A binder for this site has to cover exposed hydrophobic side chains on a largely helical surface while also satisfying the amides, hydroxyls and charges around them. The target is a reverse transcriptase RNase H-like domain-containing protein, and the binder is a nanobody. None of these designs has been made or assayed, so the structures and binding effects are all predictions.

Target sequence: MSSPVLIAPDFEKQFKLAVDASDNGIGAVLLQADEHGVDHPVCYYSKKFDKHQKNYSTIEKETLALILGLQHFDVYLGTTSFPITVYTDHNPLTFLSKMKNKNQRLMRWSLFLQSYNVDIKHIKGEDNVVPDSLSRI

Starting nanobody: QLQLVESGGGLVQPGGSLRLSCEASGFTSGIIMEGWYRQAPGKQRELVAFIRDNGRTGYADSVKGRFTISRDNAKNTVYLQMNSLRPEDTAIYYCAAVIVRGSHVYDYWGKGTPVTVSS

Predicted complex (target, then binder):
Amino acid sequence: MSSPVLIAPDFEKQFKLAVDASDNGIGAVLLQADEHGVDHPVCYYSKKFDKHQKNYSTIEKETLALILGLQHFDVYLGTTSFPITVYTDHNPLTFLSKMKNKNQRLMRWSLFLQSYNVDIKHIKGEDNVVPDSLSRI
Amino acid sequence: QLQLVESGGGLVQPGGSLRLSCEASGFTSGIIMEGWYRQAPGKQRELVAFIRDNGRTGYADSVKGRFTISRDNAKNTVYLQMNSLRPEDTAIYYCAAVIVRGSHVYDYWGKGTPVTVSS
């Protein structure tokens, strides 16, 4: 029997955010490490795509997962002085830096992200289990 | 629809100061971030400073310590106080706002106000 133990947020410590998307929606989990460096969930989030978002490309869906995760958890992430470590299996900052001049949606996503101090860490999809599961509900 | 109108730009000598204003009107509900961007001739538009709905601010490295962003919520106005101006600060300055509604992100831009720093 194993289930993650939710922890109360500690605003004096760094937060981490894991995100993922499926064809149908996004999943996110807000995390903090304990005194041993082990990450524990603070809160979960999922949201279904509307009919237009279901037609986004895979990388656009993953980028939207980051945006929606940051927005949803802004009560925690918007006041922190620490960089936010973001776990994802795509790098949305690289994507947006290359593509933002291609259309207005990517430009506005880039504007939103500029107000956060994020540090993207790549994680293989098979290791990103909780956000992936949340994206499918 | 949200409208953003900038003012306060002009010609100023190096070392001088200007205060830019961005007045928001129309539908202002849901603004989560406002910012100042600038574009010099032949260059890409770049972030200068932002202010979040929770009051948190950020600055480009090139302006830290010289520029201050602030907001007057009663007037729906964001200010950029620019001190110790340098010729490289010459640009058109744009106000921008970001709104998030549900799962959608919207951006709005002013028309820009020119700032020239020269002797």

Numbering is sequential along each chain and follows no antibody scheme. In the starting model, the target's Leu111 and Phe112 form a greasy patch covered by CDR1, CDR3 and part of the framework. CDR2 meets the target around Asp74 and Ser115, while CDR3 also reaches its Gln53, Arg108 and Trp109. Each variant is built on the running best and compared with it, and every change is in the binder.

Changing Asn54 to Val in CDR2 increases predicted affinity, and this variant becomes the running best. The asparagine hydrogen bonds to the backbone of target Gly78, whereas the valine rests against neighbouring Thr79. Binder Met33 also loses contact with target Leu111. A small nonpolar contact may be worth more here than a hydrogen bond that competes with water.

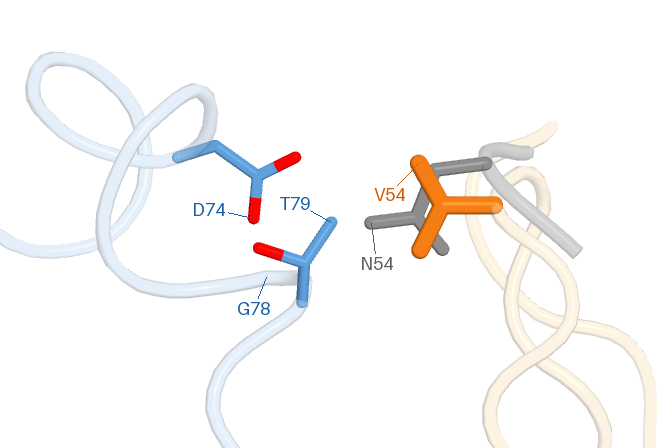
Asn54 to Val near target Asp74, Gly78 and Thr79, with the old side chain in gray, the new one in orange and target residues in blue. Each close-up shows one of several predicted models, with close polar atoms joined by dashes; some don't hold up in repeat predictions, and the text doesn't count them.

With Arg52 to Lys in CDR2 and Asp107 to Arg in CDR3, predicted affinity decreases sharply, and neither is kept. Arg52 normally forms a salt bridge with target Asp74 and touches Ser115, while Asp107 lies against target Arg108 and Leu111. The variant has no reliably modelled binding position. Lysine lacks arginine's broad hydrogen-bonding head, and an arginine at 107 could repel target Arg108, but the two effects cannot be separated.

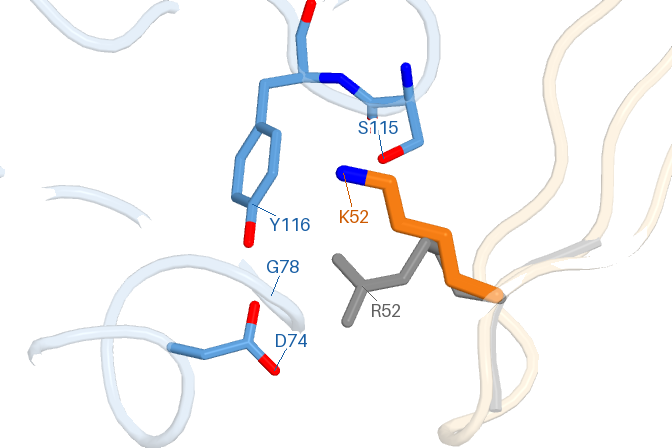
Arg52 to Lys, with the variant laid onto the earlier design's pose, beside target Asp74, Gly78, Ser115 and Tyr116.

Pairing Arg56 to Phe in CDR2 with Ser103 to Asp in CDR3 greatly decreases predicted affinity, so the running best stands. Arg56 hydrogen bonds to the target backbone at Gly78 and Ser115, and Ser103 bonds to target Gln53 and touches Leu68. The new complex is too uncertain to read. Phenylalanine cannot replace those backbone bonds, and aspartate would bring negative charge near target Asp50, so either could be responsible.

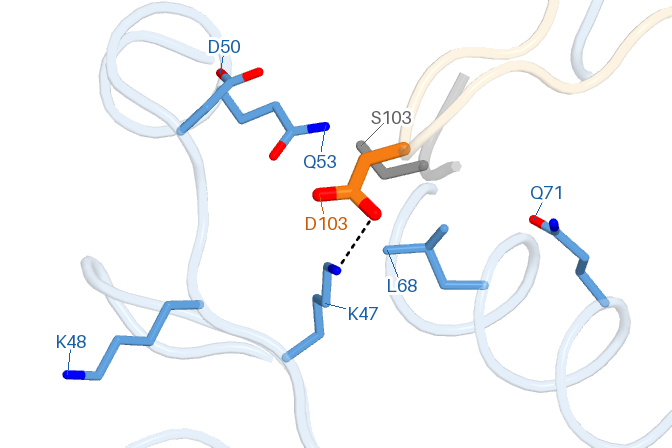
Ser103 to Asp among target Lys47, Lys48, Asp50, Gln53, Leu68 and Gln71.

Phe50 to Ser, in CDR2, causes a large decrease in predicted affinity and is dropped. The ring lies against target Ser115, and without it no dependable binding arrangement emerges. Serine is probably too small and polar to fill the same space.

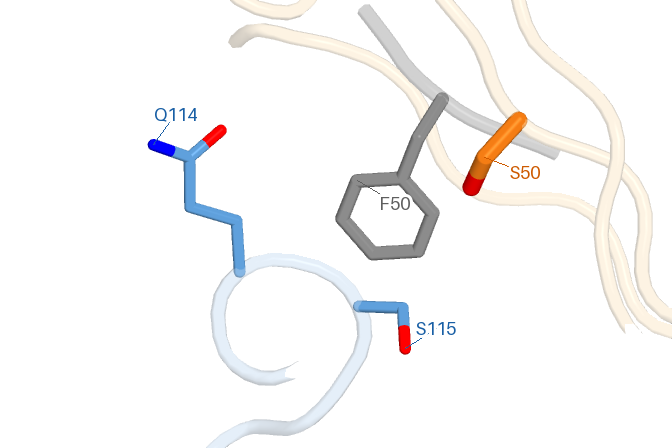
Phe50 to Ser beside target Gln114 and Ser115.

When Ile32 to Asn in CDR1 is combined with Val98 to Ile in CDR3, predicted affinity increases greatly, and both are carried forward. Position 32 switches from target Phe112 to Gln71, while the longer side chain at 98 keeps target Leu111 and reaches Phe112 as well. Binder Arg52 gains hydrogen bonds to target Gln71, Ser115 and Tyr116, although Val54 loses target Thr79 and Ser103 loses target Leu68. The pair plausibly matches amide to amide and hydrocarbon to hydrocarbon, but neither change can be credited alone.

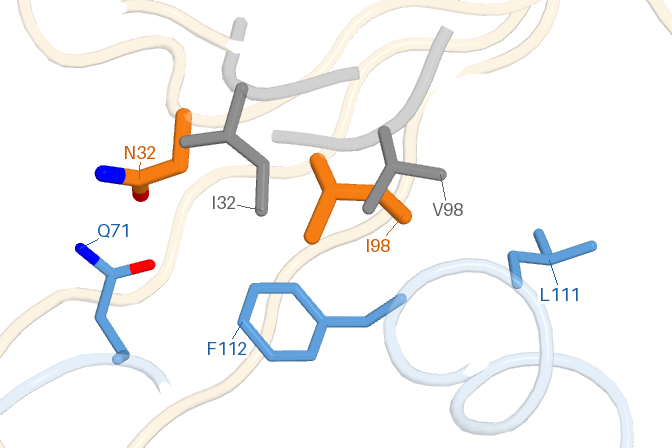
Ile32 to Asn and Val98 to Ile with target Gln71, Leu111 and Phe112.

Met33 to Asp, in CDR1, decreases predicted affinity and is not kept. In the running best, the methionine touches target Leu111 and Ser115. Aspartate instead touches Phe112 and hydrogen bonds to Ser115, while binder Arg52 and Arg56 lose their bonds to target Gln71 and the Ser115 backbone, respectively. The new bond probably cannot repay the cost of stripping water from a carboxylate beside the hydrophobic patch.

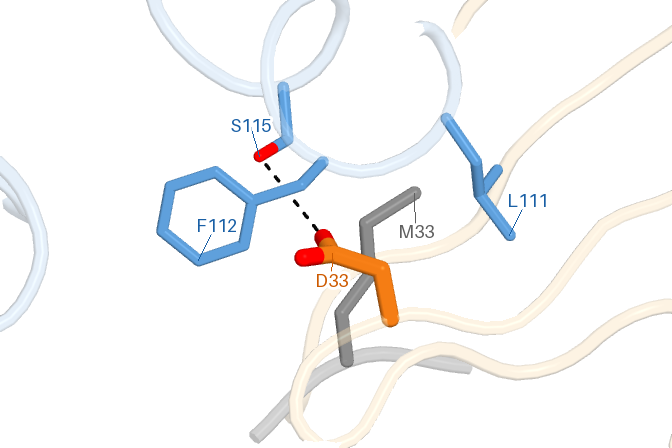
Met33 to Asp beside target Leu111, Phe112 and Ser115.

Changing Asp107 to Gln leaves predicted affinity about the same, so aspartate stays. The salt bridge to target Arg108 gives way to a contact with Leu111. Binder Val54 regains target Thr79, and the Ser103 backbone bonds to target Trp109. Meanwhile, Asn32 and Arg52 lose target Gln71, and Arg52 no longer leans on target Tyr116. These shifts may cancel, which suggests that the salt bridge is replaceable.

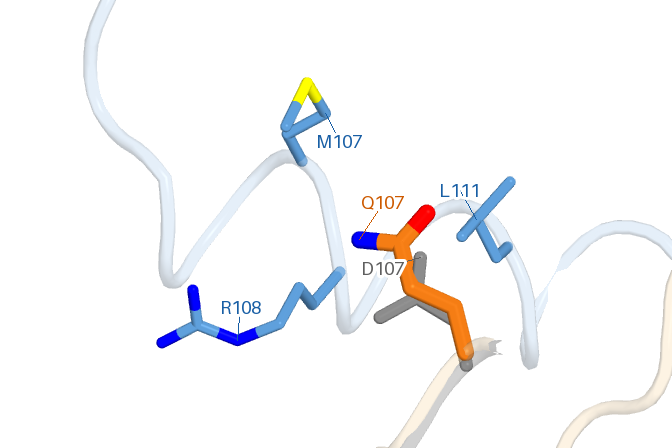
Asp107 to Gln, with the old binder laid onto the new pose, near target Met107, Arg108 and Leu111.

With Ile98 to Arg, predicted affinity decreases steeply, and isoleucine is retained. It covers target Leu111 and Phe112, whereas the arginine variant cannot be placed on the target with confidence. A long, charged side chain is likely a poor match for this nonpolar spot.

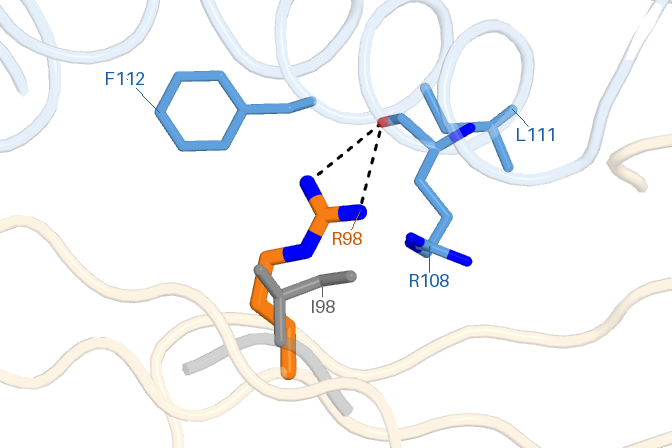
Ile98 to Arg near target Arg108, Leu111 and Phe112.

Ser103 to Lys decreases predicted affinity and is set aside. Serine touches target Lys47 and hydrogen bonds to Gln53 through both side chain and backbone. Lysine keeps the backbone bond, stretches along target Lys47, Phe49, Asp50 and Gln53, and bonds to the Lys48 backbone. Elsewhere, binder Met33 gains target Phe112, but Ile98 loses target Leu111, and Arg52 and Arg56 both give up contacts with target Ser115. Accommodating a long side chain here may disturb the centre of the interface.

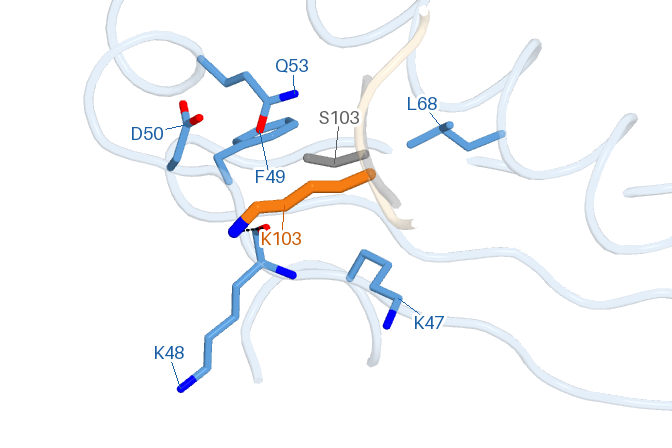
Ser103 to Lys with target Lys47, Lys48, Phe49, Asp50, Gln53 and Leu68.

Changing Asn32 to Asp brings a large decrease in predicted affinity, so asparagine remains. Its contact with target Gln71 becomes a hydrogen bond, yet binder Ile98 loses target Leu111 and Arg56 loses its bond to the target's Ser115 backbone. Since the two side chains are nearly the same shape, the added charge is the likely cause.

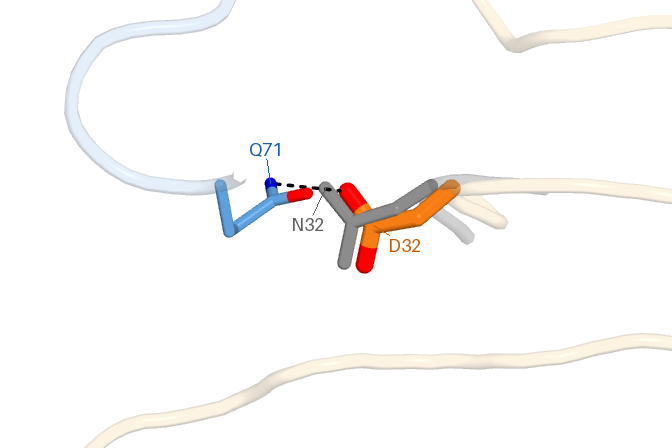
Asn32 to Asp beside target Gln71.

With Met33 to Val, predicted affinity increases, giving a new running best. Methionine touches target Leu111 and Ser115, whereas valine sits against Leu111 and Phe112. Binder Tyr37 gains hydrogen bonds to target Ser110 and the Leu111 backbone, and Asn32 turns its contact with target Gln71 into a hydrogen bond. Binder Arg52 loses its own bond to Gln71, and Arg56 loses a salt bridge with target Asp74. Aspartate at 33 also reaches Phe112, so valine's advantage probably lies in being both compact and nonpolar.

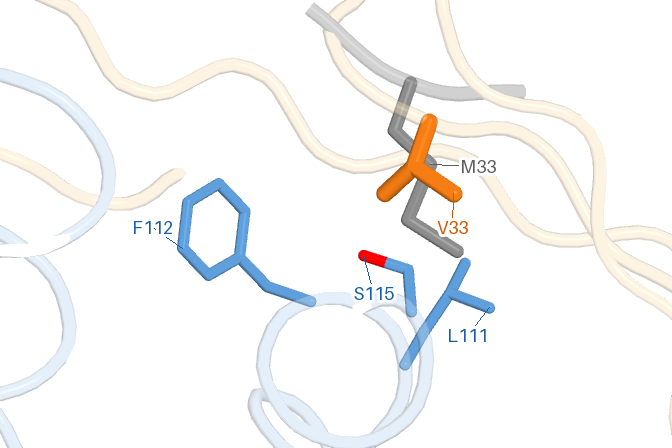
Met33 to Val beside target Leu111, Phe112 and Ser115.

Ala97 to Leu, in CDR3, leaves predicted affinity essentially unchanged and is not adopted. Both side chains only graze target Leu111, so the extra bulk appears to add no useful surface.

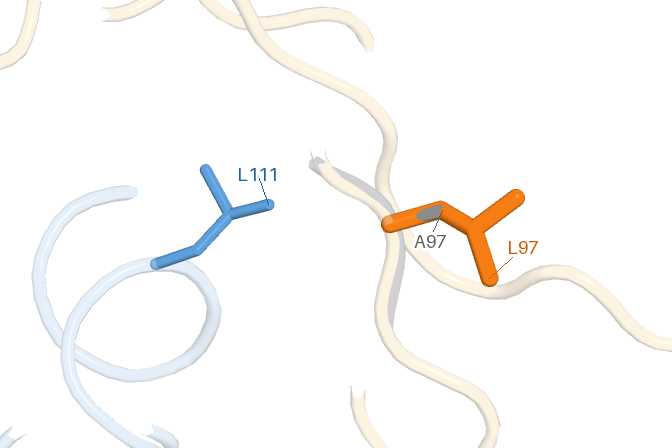
Ala97 to Leu near target Leu111.

Ala97 to Gly makes no appreciable difference to predicted affinity, and alanine stays. Contact with target Leu111 remains marginal, although binder Arg52 recovers its hydrogen bond to target Gln71. Side-chain size seems to matter little here.

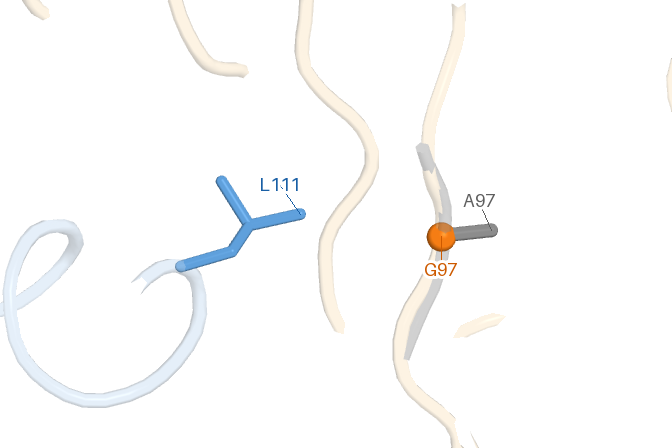
Ala97 to Gly near target Leu111.

For Arg52 to Pro, predicted affinity decreases greatly, and the arginine is kept. Proline still touches target Ser115 but gives up Tyr116 and the salt bridge to Asp74. Binder Ser103 also loses a hydrogen bond to target Gln53. Binder Asn32 gains target Phe112, and Asp53 no longer sits near the like charge of target Asp74, but these evidently do not compensate. The missing arginine contacts are a likely cause, and proline may also strain CDR2.

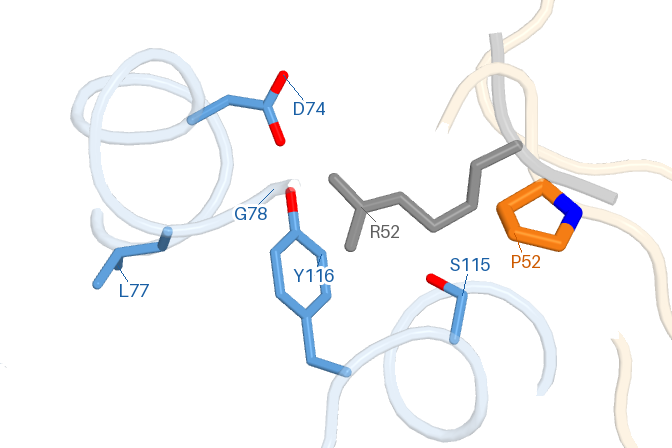
Arg52 to Pro with target Asp74, Leu77, Gly78, Ser115 and Tyr116.

Ser103 to Gly increases predicted affinity and joins the running best. The contact with target Lys47 and the side-chain bond to Gln53 disappear, leaving the backbone bond to Gln53. The contacts alone do not explain the gain. Glycine may let the loop turn with less strain, which would fit the poorer results of the variants carrying lysine or aspartate here.

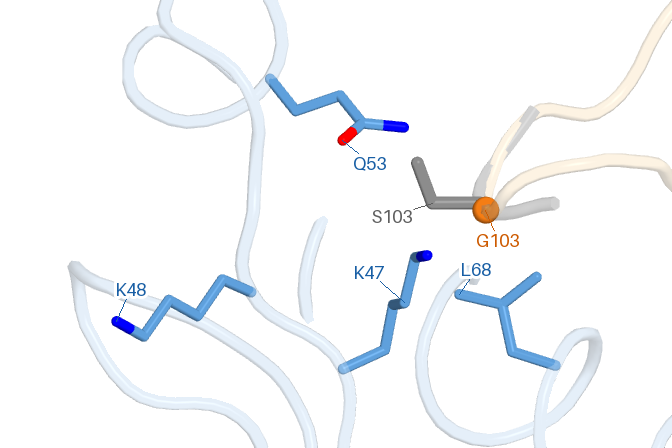
Ser103 to Gly near target Lys47, Lys48, Gln53 and Leu68.

Changing Val105 to Asp in CDR3 sharply decreases predicted affinity, so valine stays. It nestles against target Ile67 and Trp109, while the aspartate variant yields no trustworthy model of the complex. Burying a charge against those nonpolar side chains would probably be costly.

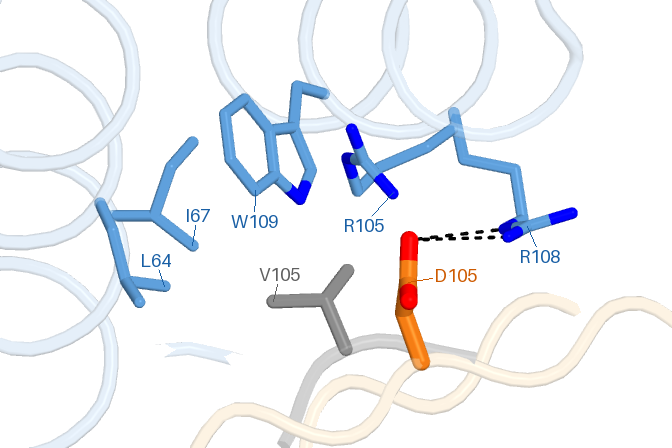
Val105 to Asp among target Leu64, Ile67, Arg105, Arg108 and Trp109.

With Asp107 to Glu, predicted affinity decreases, and the change is dropped. Both acids lie against target Arg108 and form a salt bridge with it, so the contacts offer no explanation. Glutamine is similar in length and is tolerated, which argues against size alone.

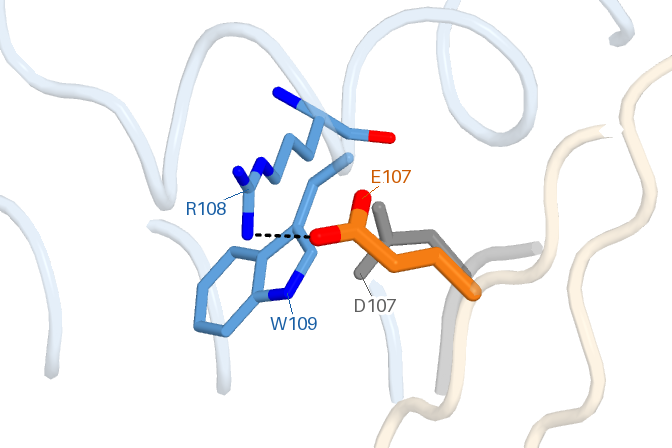
Asp107 to Glu beside target Arg108 and Trp109.

The best design overall carries Ile32 to Asn, Met33 to Val, Asn54 to Val, Val98 to Ile and Ser103 to Gly. Its predicted affinity is far higher than that of the start, and its interface is modelled with confidence.

Final sequence: QLQLVESGGGLVQPGGSLRLSCEASGFTSGINVEGWYRQAPGKQRELVAFIRDVGRTGYADSVKGRFTISRDNAKNTVYLQMNSLRPEDTAIYYCAAIIVRGGHVYDYWGKGTPVTVSS

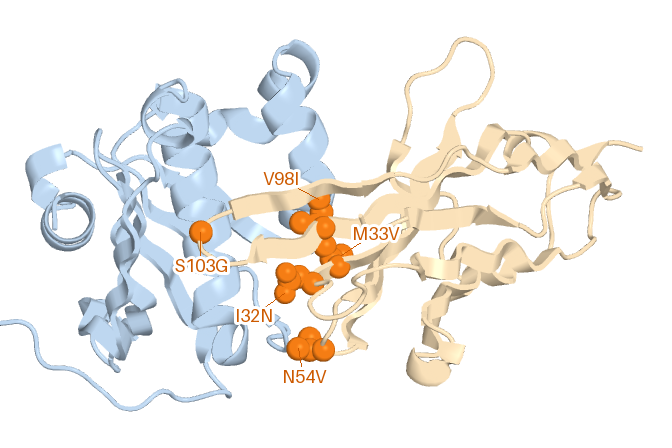
The whole final complex, with the target in pale blue, the binder in pale orange and side chains that differ from the start as orange spheres.

The predictions favor a binder that covers the target's hydrophobic surface with compact, branched side chains: Val33 and Ile98 over target Leu111 and Phe112, and Val105 against target Ile67 and Trp109. In CDR2 they favor the Phe50 ring on target Ser115, a small nonpolar Val54 by target Thr79, and Arg52, which pairs with target Asp74 and hydrogen bonds to Gln71, Ser115 and Tyr116. A neutral amide suits binder position 32, facing target Gln71, and glycine suits 103, whose backbone reaches target Gln53. Binder position 107 accepts aspartate or glutamine better than glutamate, while 97 tolerates glycine, alanine or leucine.

The predictions argue against charge at binder positions 32, 33, 98 and 105, against giving up Phe50 or Arg52, and against a long side chain at 103. On this surface, an added hydrogen bond is not expected to help if it brings a charge into the hydrophobic patch or loosens the packing there.